# Designing a minibinder for an HTH LysR-type domain

The target is a bacterial HTH lysR-type domain-containing protein.

Target sequence: MNPHARKIVRIGIPIGDHYAMGPGKADLLEAIAETGSISAAGRALGMSYRRAWLLVDEMNKCFREPLVQARLGGAKGGGAQVTELGMEALKRYRALQAQAWDAVRHALKEYGRLLAPADEFTPRRAEPLD

Starting binder sequence: SPEELIARALRLLRSRGFSEEELQSFYAEQMEKARVAFLSQPDDDDDDDDDGGGVSEERFEREERQYNELVEETFVEFASRVLERLQ

Structure prediction before any mutation:
Amino acid sequence: MNPHARKIVRIGIPIGDHYAMGPGKADLLEAIAETGSISAAGRALGMSYRRAWLLVDEMNKCFREPLVQARLGGAKGGGAQVTELGMEALKRYRALQAQAWDAVRHALKEYGRLLAPADEFTPRRAEPLD
Amino acid sequence: SPEELIARALRLLRSRGFSEEELQSFYAEQMEKARVAFLSQPDDDDDDDDDGGGVSEERFEREERQYNELVEETFVEFASRVLERLQ
Repeated sequence: MNPHARKIVRIGIPIGDHYAMGPGKADLLEAIAETGSISAAGRALGMSYRRAWLLVDEMNKCFREPLVQARLGGAKGGGAQVTELGMEALKRYRALQAQAWDAVRHALKEYGRLLAPADEFTPRRAEPLD
Repeated sequence: SPEELIARALRLLRSRGFSEEELQSFYAEQMEKARVAFLSQPDDDDDDDDDGGGVSEERFEREERQYNELVEETFVEFASRVLERLQ
């Protein structure tokens, strides 16, 4: 799937008043699968450490089985691993994004004709936060 | 040291016949306790994810230290109980 499509296609999978899966959770789940660590995944995505753990906790509660579990291994504690269900959930979510992208990509190009040219766009600069 | 204490407790459990699978179960239980404790703590800085550019490294490191301290405390307590009851 086109990397830009992941940024554009942001689908939420609802469960009650929450989202069981969404772009942030999918990105986090993928990063955990690649790094074996919630800490490394959170850093790679620029989210706070607590936010990363909250998203993991929410995913594990929203699905029938945990998507992320502790990994035993090192003398200094373990990392994290994505379960078989977690890999399946991620795979299906990415497939949904790809299907949605294919459905809308031409219409999105036409919508782009309403926008200023990218090389002339100068967004208002935000004040530094310190 | 906490690492030495935990290592001693693990060696004692193995010497008493606990399988590696049972040790994995104990480890997972302690990690779950630490996770619950971490997520139950008041958050000092819970409203700063609206900048779109990410979290400060200082906040990330502080939260990671808090989690690591809870994990250590949980495992030290577990190890102490093991050593008291099985030695």

All structures and binding effects here are model predictions, not experimental findings.

## 1. Y67F

Does Y67F make the starting binder, our first baseline, stick better to the target?

Yes, it is predicted to improve binding, and it becomes the baseline. In binder helix 3, both Y67 and F67 rest against the target's Y49 and W53, an aromatic patch that suits a nonpolar ring. With the hydroxyl gone, the pose shifts: binder Q24 gains hydrogen bonds to the backbone of target A70 and L72, and binder Y27 reaches A70. The benefit may come from this reseating.

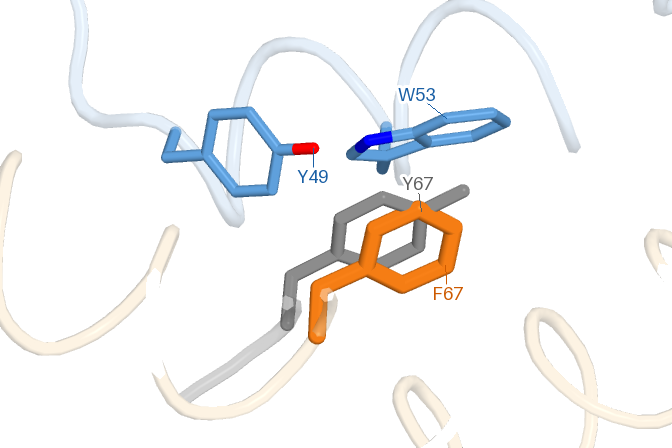
Y67F beside target Y49 and W53, with the old side chain gray, the new one orange and target residues blue. These views use one predicted model apiece and draw its polar contacts as dashes; only those that persist from model to model count as bonds in the text.

## 2. E63Q

How does E63Q affect complex formation?

It is predicted to leave complex formation about the same, so the baseline stays. Like the glutamate, Q63 in binder helix 3 lies against target Y49 and R50 and hydrogen-bonds to their backbone. An amide can accept such bonds too, which suggests the negative charge is dispensable.

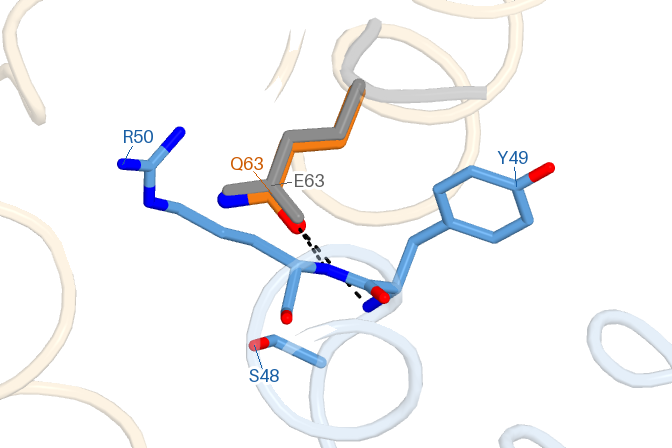
E63Q with target S48, Y49 and R50.

## 3. Y27E + F60W

What is the expected effect of Y27E + F60W on binding?

The pair is expected to diminish binding greatly and is dropped. In the baseline, Y27 in binder helix 2 covers target A70, R71 and L72, while F60 in helix 3 nestles among target S39, G42, R43, S48 and Y49. The variant cannot be placed reliably. Glutamate may be too polar for the first site or tryptophan too bulky for the second, but their effects cannot be separated.

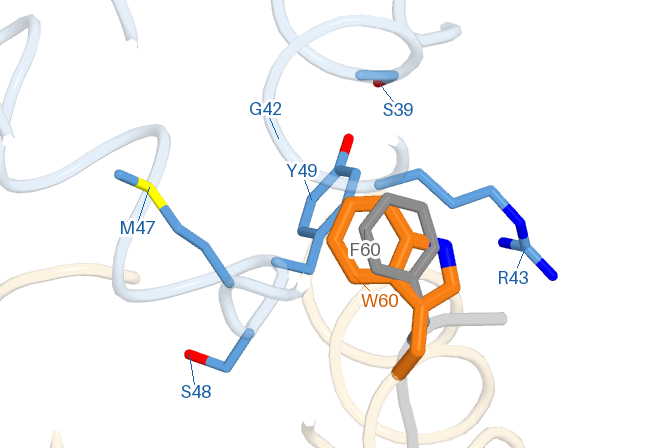
F60W with target S39, G42, R43 and M47 through Y49.

## 4. F60D

Is the F60D variant a stronger binder than the baseline?

No, it is predicted to be far weaker, with no dependable pose, so F60 stays. This single mutation exchanges the broad ring lying across target G42 and its neighbours for a short, charged side chain. Target R43 is nearby, but an opposite charge apparently cannot replace that close nonpolar fit.

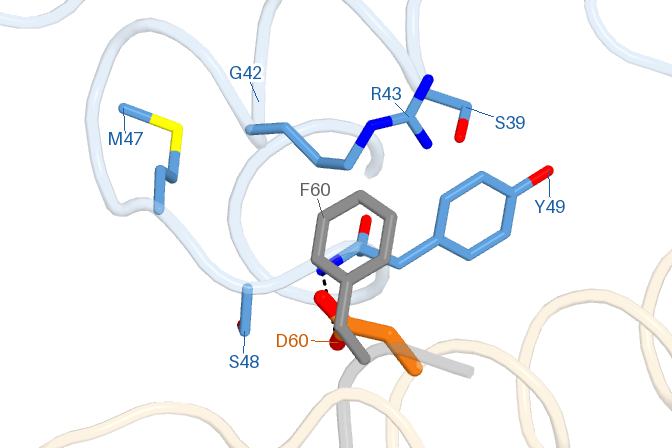
F60D with target S39, G42, R43 and M47 through Y49.

## 5. D43E

Would you expect D43E to help the binder engage the target?

No, predicted engagement is essentially unaffected, and D43 is retained. This binder loop residue forms a salt bridge with target R50. The longer glutamate still touches R50 but loses the bridge, while binder R35 gains contact with target D57. That particular bridge seems to matter little, or its loss is offset.

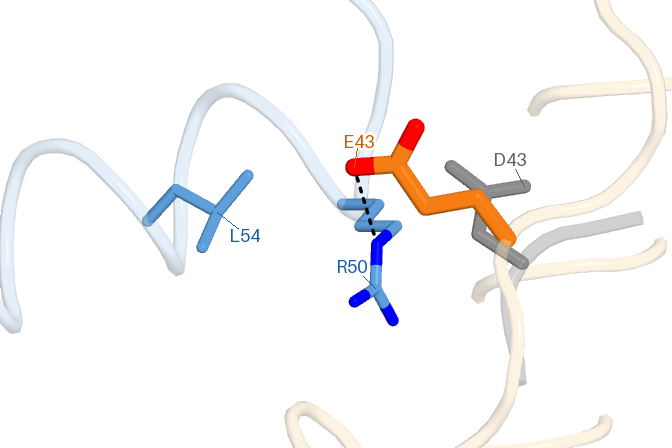
D43E with target R50 and L54.

## 6. F60M + E63R

Does F60M + E63R give a binder at least as good as the baseline?

No, it is predicted to fall far short and is discarded. No trustworthy pose emerges for these helix 3 mutations. Methionine lacks the flat face that F60 presents to the target around G42. Arginine cannot accept the backbone hydrogen bonds that E63 makes with target Y49 and R50, and it brings positive charge toward R50. Either could be responsible.

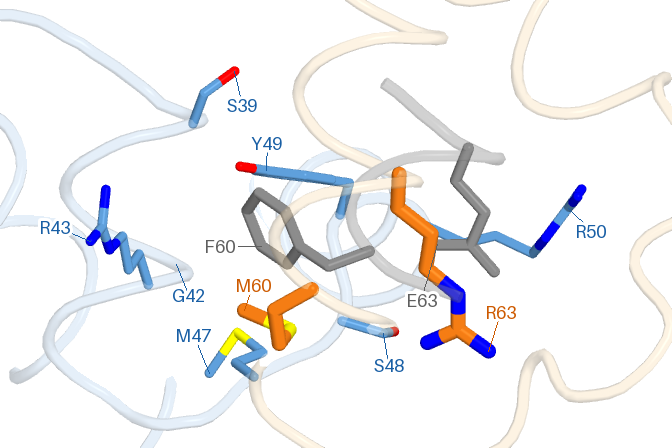
F60M + E63R with target S39, G42, R43 and M47 through R50.

## 7. R59V + F67W

Does R59V + F67W make the binder stick better?

No, predicted binding is worse, and the baseline holds. In binder helix 3, R59 only grazes target S48, whereas F67 sits against target Y49 and W53. The new pose is too uncertain to interpret. Tryptophan might crowd the aromatic patch, or valine, a poor helix former, might unsettle the helix.

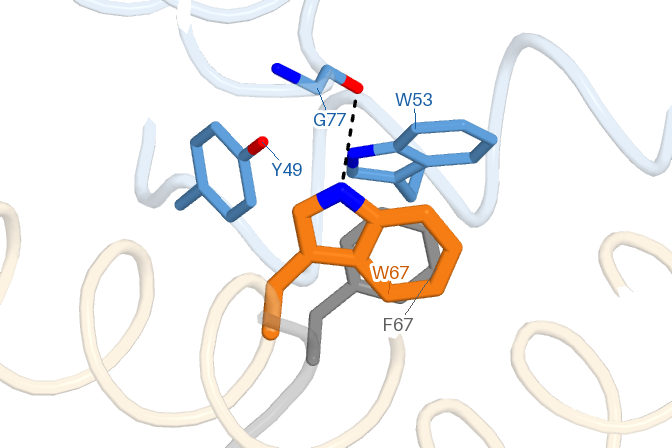
F67W with target Y49, W53 and G77.

## 8. E3P + E63Q

What does E3P + E63Q do to complex formation?

Complex formation is predicted to be favoured, and both mutations enter the baseline. Binder Q63 preserves the backbone hydrogen bonds to target Y49 and R50, and binder Q24 gains packing against target L72. Because E63Q alone was neutral, the gain points to E3P or the combination. Neither E3 nor P3 makes lasting target contact, so any effect is presumably indirect, perhaps through the start of helix 1, where proline fits well.

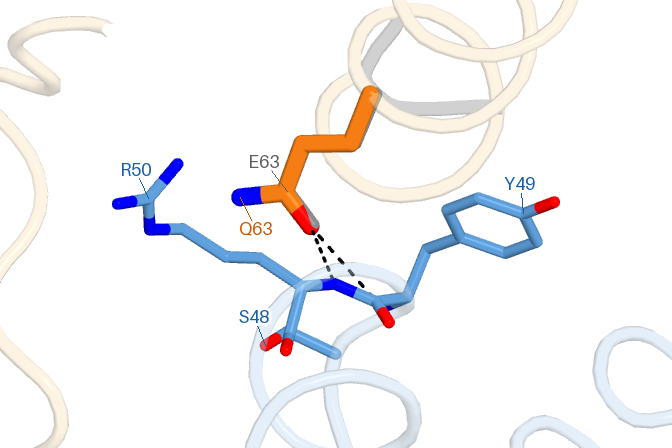
E63Q with target S48, Y49 and R50.

## 9. F67Y

What effect is F67Y expected to have on binding?

It is expected to diminish binding, so F67 remains. Tyrosine still meets target Y49 and W53, but binder Q24 loses its backbone hydrogen bonds to target A70 and L72 and its contact with R71. This mirrors design 1 and supports the idea that the hydroxyl alters how the whole binder sits.

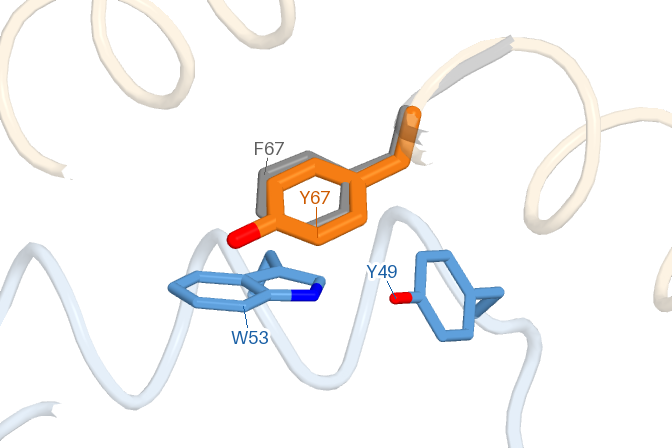
F67Y with target Y49 and W53.

## 10. V36D + D51P

Is V36D + D51P a stronger binder than the baseline?

Yes, it is predicted to be stronger, and both mutations are kept. V36 in binder helix 2 had no consistent target contact, and D36 now lies near the like-charged target D57. Binder loop position 51 stays off the interface, and binder Q24 loses contact with target R71. These contacts do not explain the gain. Proline may stiffen the loop, but neither mutation is tested alone.

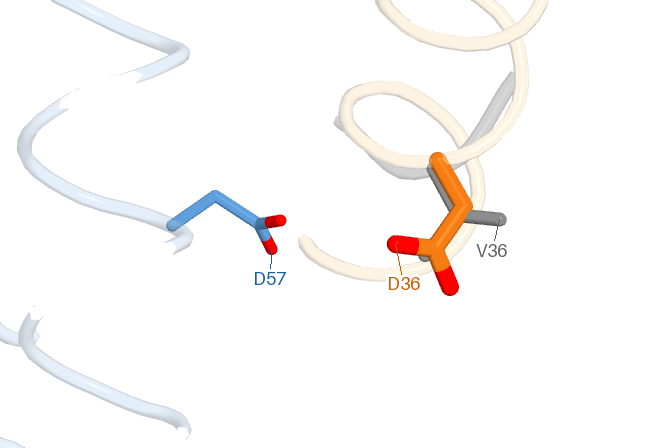
V36D with target D57.

## 11. V55L + E64S

Should V55L + E64S help the binder engage the target?

No, it is predicted to hinder engagement severely and is rejected. Binder loop residue V55 touches target M47 and S48, contacts that leucine fails to hold. In helix 3, E64 hydrogen-bonds to target S39 and forms a salt bridge with R43, whereas the short, neutral serine keeps only the contact with Y49. Binder F38 also leaves target W53, though binder Q24 regains R71. Losses at both mutated sites plausibly contribute.

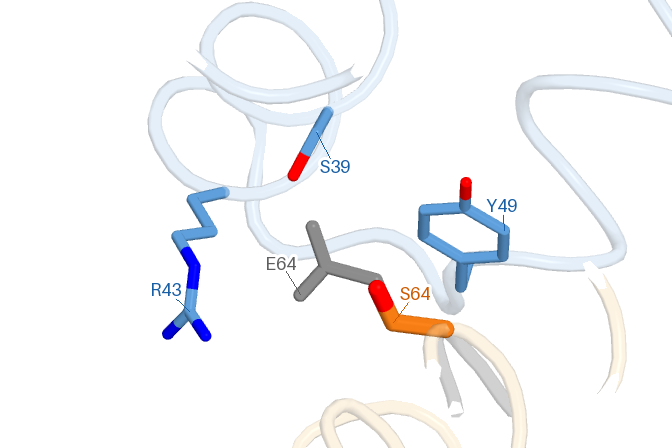
E64S with target S39, R43 and Y49.

## 12. Q24E + R59H

Does Q24E + R59H at least match the baseline?

No, its predicted binding falls short, and neither mutation is kept. Q24 in binder helix 2 hydrogen-bonds to the backbone of target A70 and L72, while E24 merely rests against L72. Glutamate lacks the amide hydrogens needed to donate to backbone carbonyls, a likely cause. H59 brushes target S48 just as R59 did, though it could share the blame.

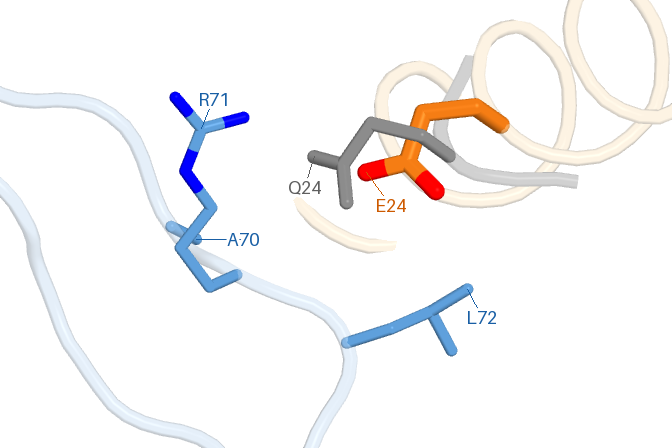
Q24E with target A70, R71 and L72.

## 13. V55Q + Q63Y

Does the binder stick better with V55Q + Q63Y?

No, binding is predicted to be much worse, with no reliable pose, so the baseline stands. Glutamine replaces the compact, nonpolar binder V55 beside target M47 and S48. Tyrosine puts a bulky ring where binder Q63 reaches the backbone of target Y49 and R50. Either change could spoil the fit along this stretch.

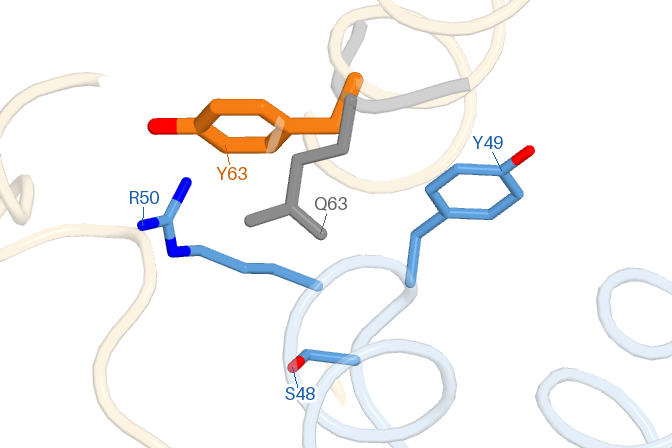
Q63Y with target S48, Y49 and R50.

## 14. D48A

What outcome does D48A have for complex formation?

Complex formation is predicted to stay roughly as it was, and the mutation is not adopted here. Position 48 lies in the binder's acidic loop, where neither side chain holds on to the target. Binder Q24 picks up contact with target R71, without evident benefit.

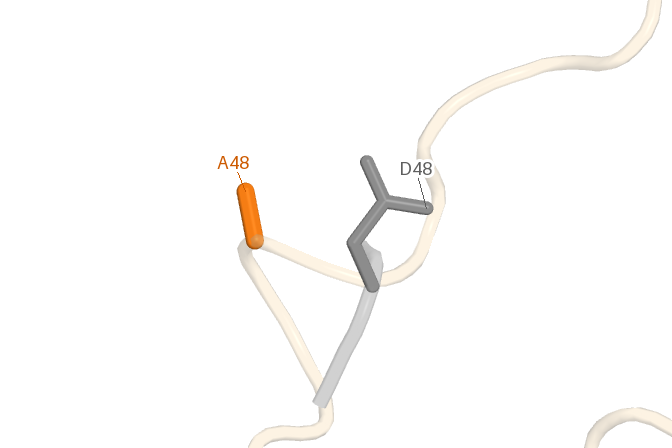
D48A with the old binder laid onto the new pose and no target residue close enough to draw.

## 15. M31V + D48A

How is M31V + D48A expected to affect binding?

It is expected to enhance binding, and both mutations join the baseline. In binder helix 2, V31 touches target A70 as M31 did, while binder A48 stays clear of the target. D48A alone was neutral and also brought binder Q24 against target R71, so M31V probably drives the gain, alone or in combination. A shorter, less flexible nonpolar side chain may settle more readily against A70.

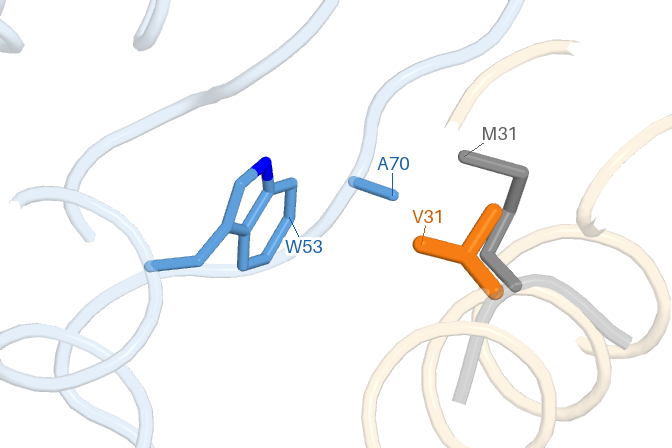
M31V with target W53 and A70.

## 16. R35A

Is R35A a stronger binder than the baseline?

Yes, it is predicted to be stronger and is kept. R35 in binder helix 2 lies against target W53 and D57 and forms a salt bridge with D57. Alanine retains only the W53 contact. An exposed bridge can be worth little, and a small, helix-favouring residue may fit more comfortably against the tryptophan.

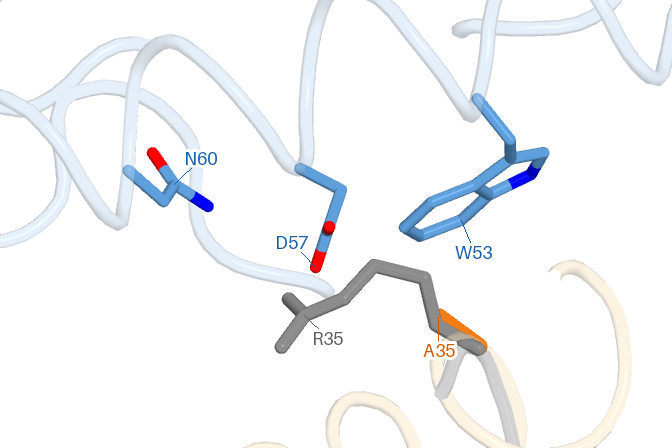
R35A with target W53, D57 and N60.

## What the target wants

The best design overall is design 16, which carries E3P + M31V + R35A + V36D + D48A + D51P + E63Q + Y67F. It has a confidently modelled interface and is predicted to bind far better than the starting binder.

Final binder sequence: SPPELIARALRLLRSRGFSEEELQSFYAEQVEKAADAFLSQPDDDDDADDPGGGVSEERFERQERQFNELVEETFVEFASRVLERLQ

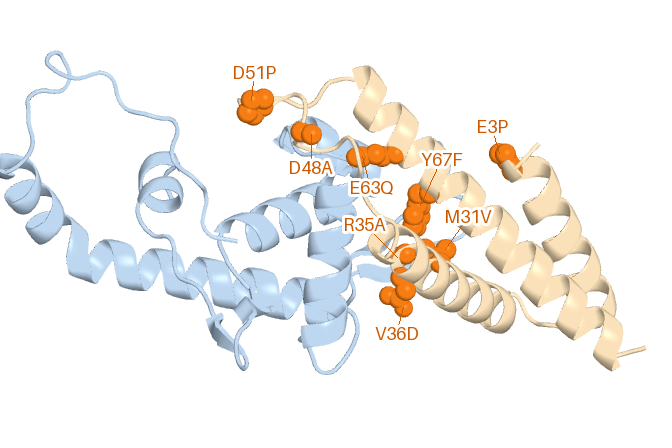
The final complex, with the target pale blue, the binder pale orange and side chains that differ from the start as orange spheres.

The predictions favour nonpolar cover for the target's Y49 and W53. Binder F67 touches both and does better than tyrosine, while the small V31 and A35 meet W53. Binder F38 and L39, never mutated, extend this surface and hydrogen-bond through their backbones to target R50. Binder F60 lies against target G42 and its neighbours, V55 against M47 and S48, and Y27 against A70 through L72.

The favoured polar residues have specific partners: glutamine at binder 24 for the backbone of target A70 and L72, glutamine or glutamate at 63 for the backbone of Y49 and R50, and glutamate at 64 for S39 and R43. Binder E57 also pairs with target R43, and D36 ends up paired with K61. Not every salt bridge is needed, since those from binder 35 and 43 can go without predicted cost.

The predictions argue most directly against aspartate at binder 60 and tyrosine at 67. Other replacements at 60, larger residues at 55, 63 or 67, glutamate at 24 or 27, and serine at 64 also warrant caution, although each fared poorly only alongside another mutation.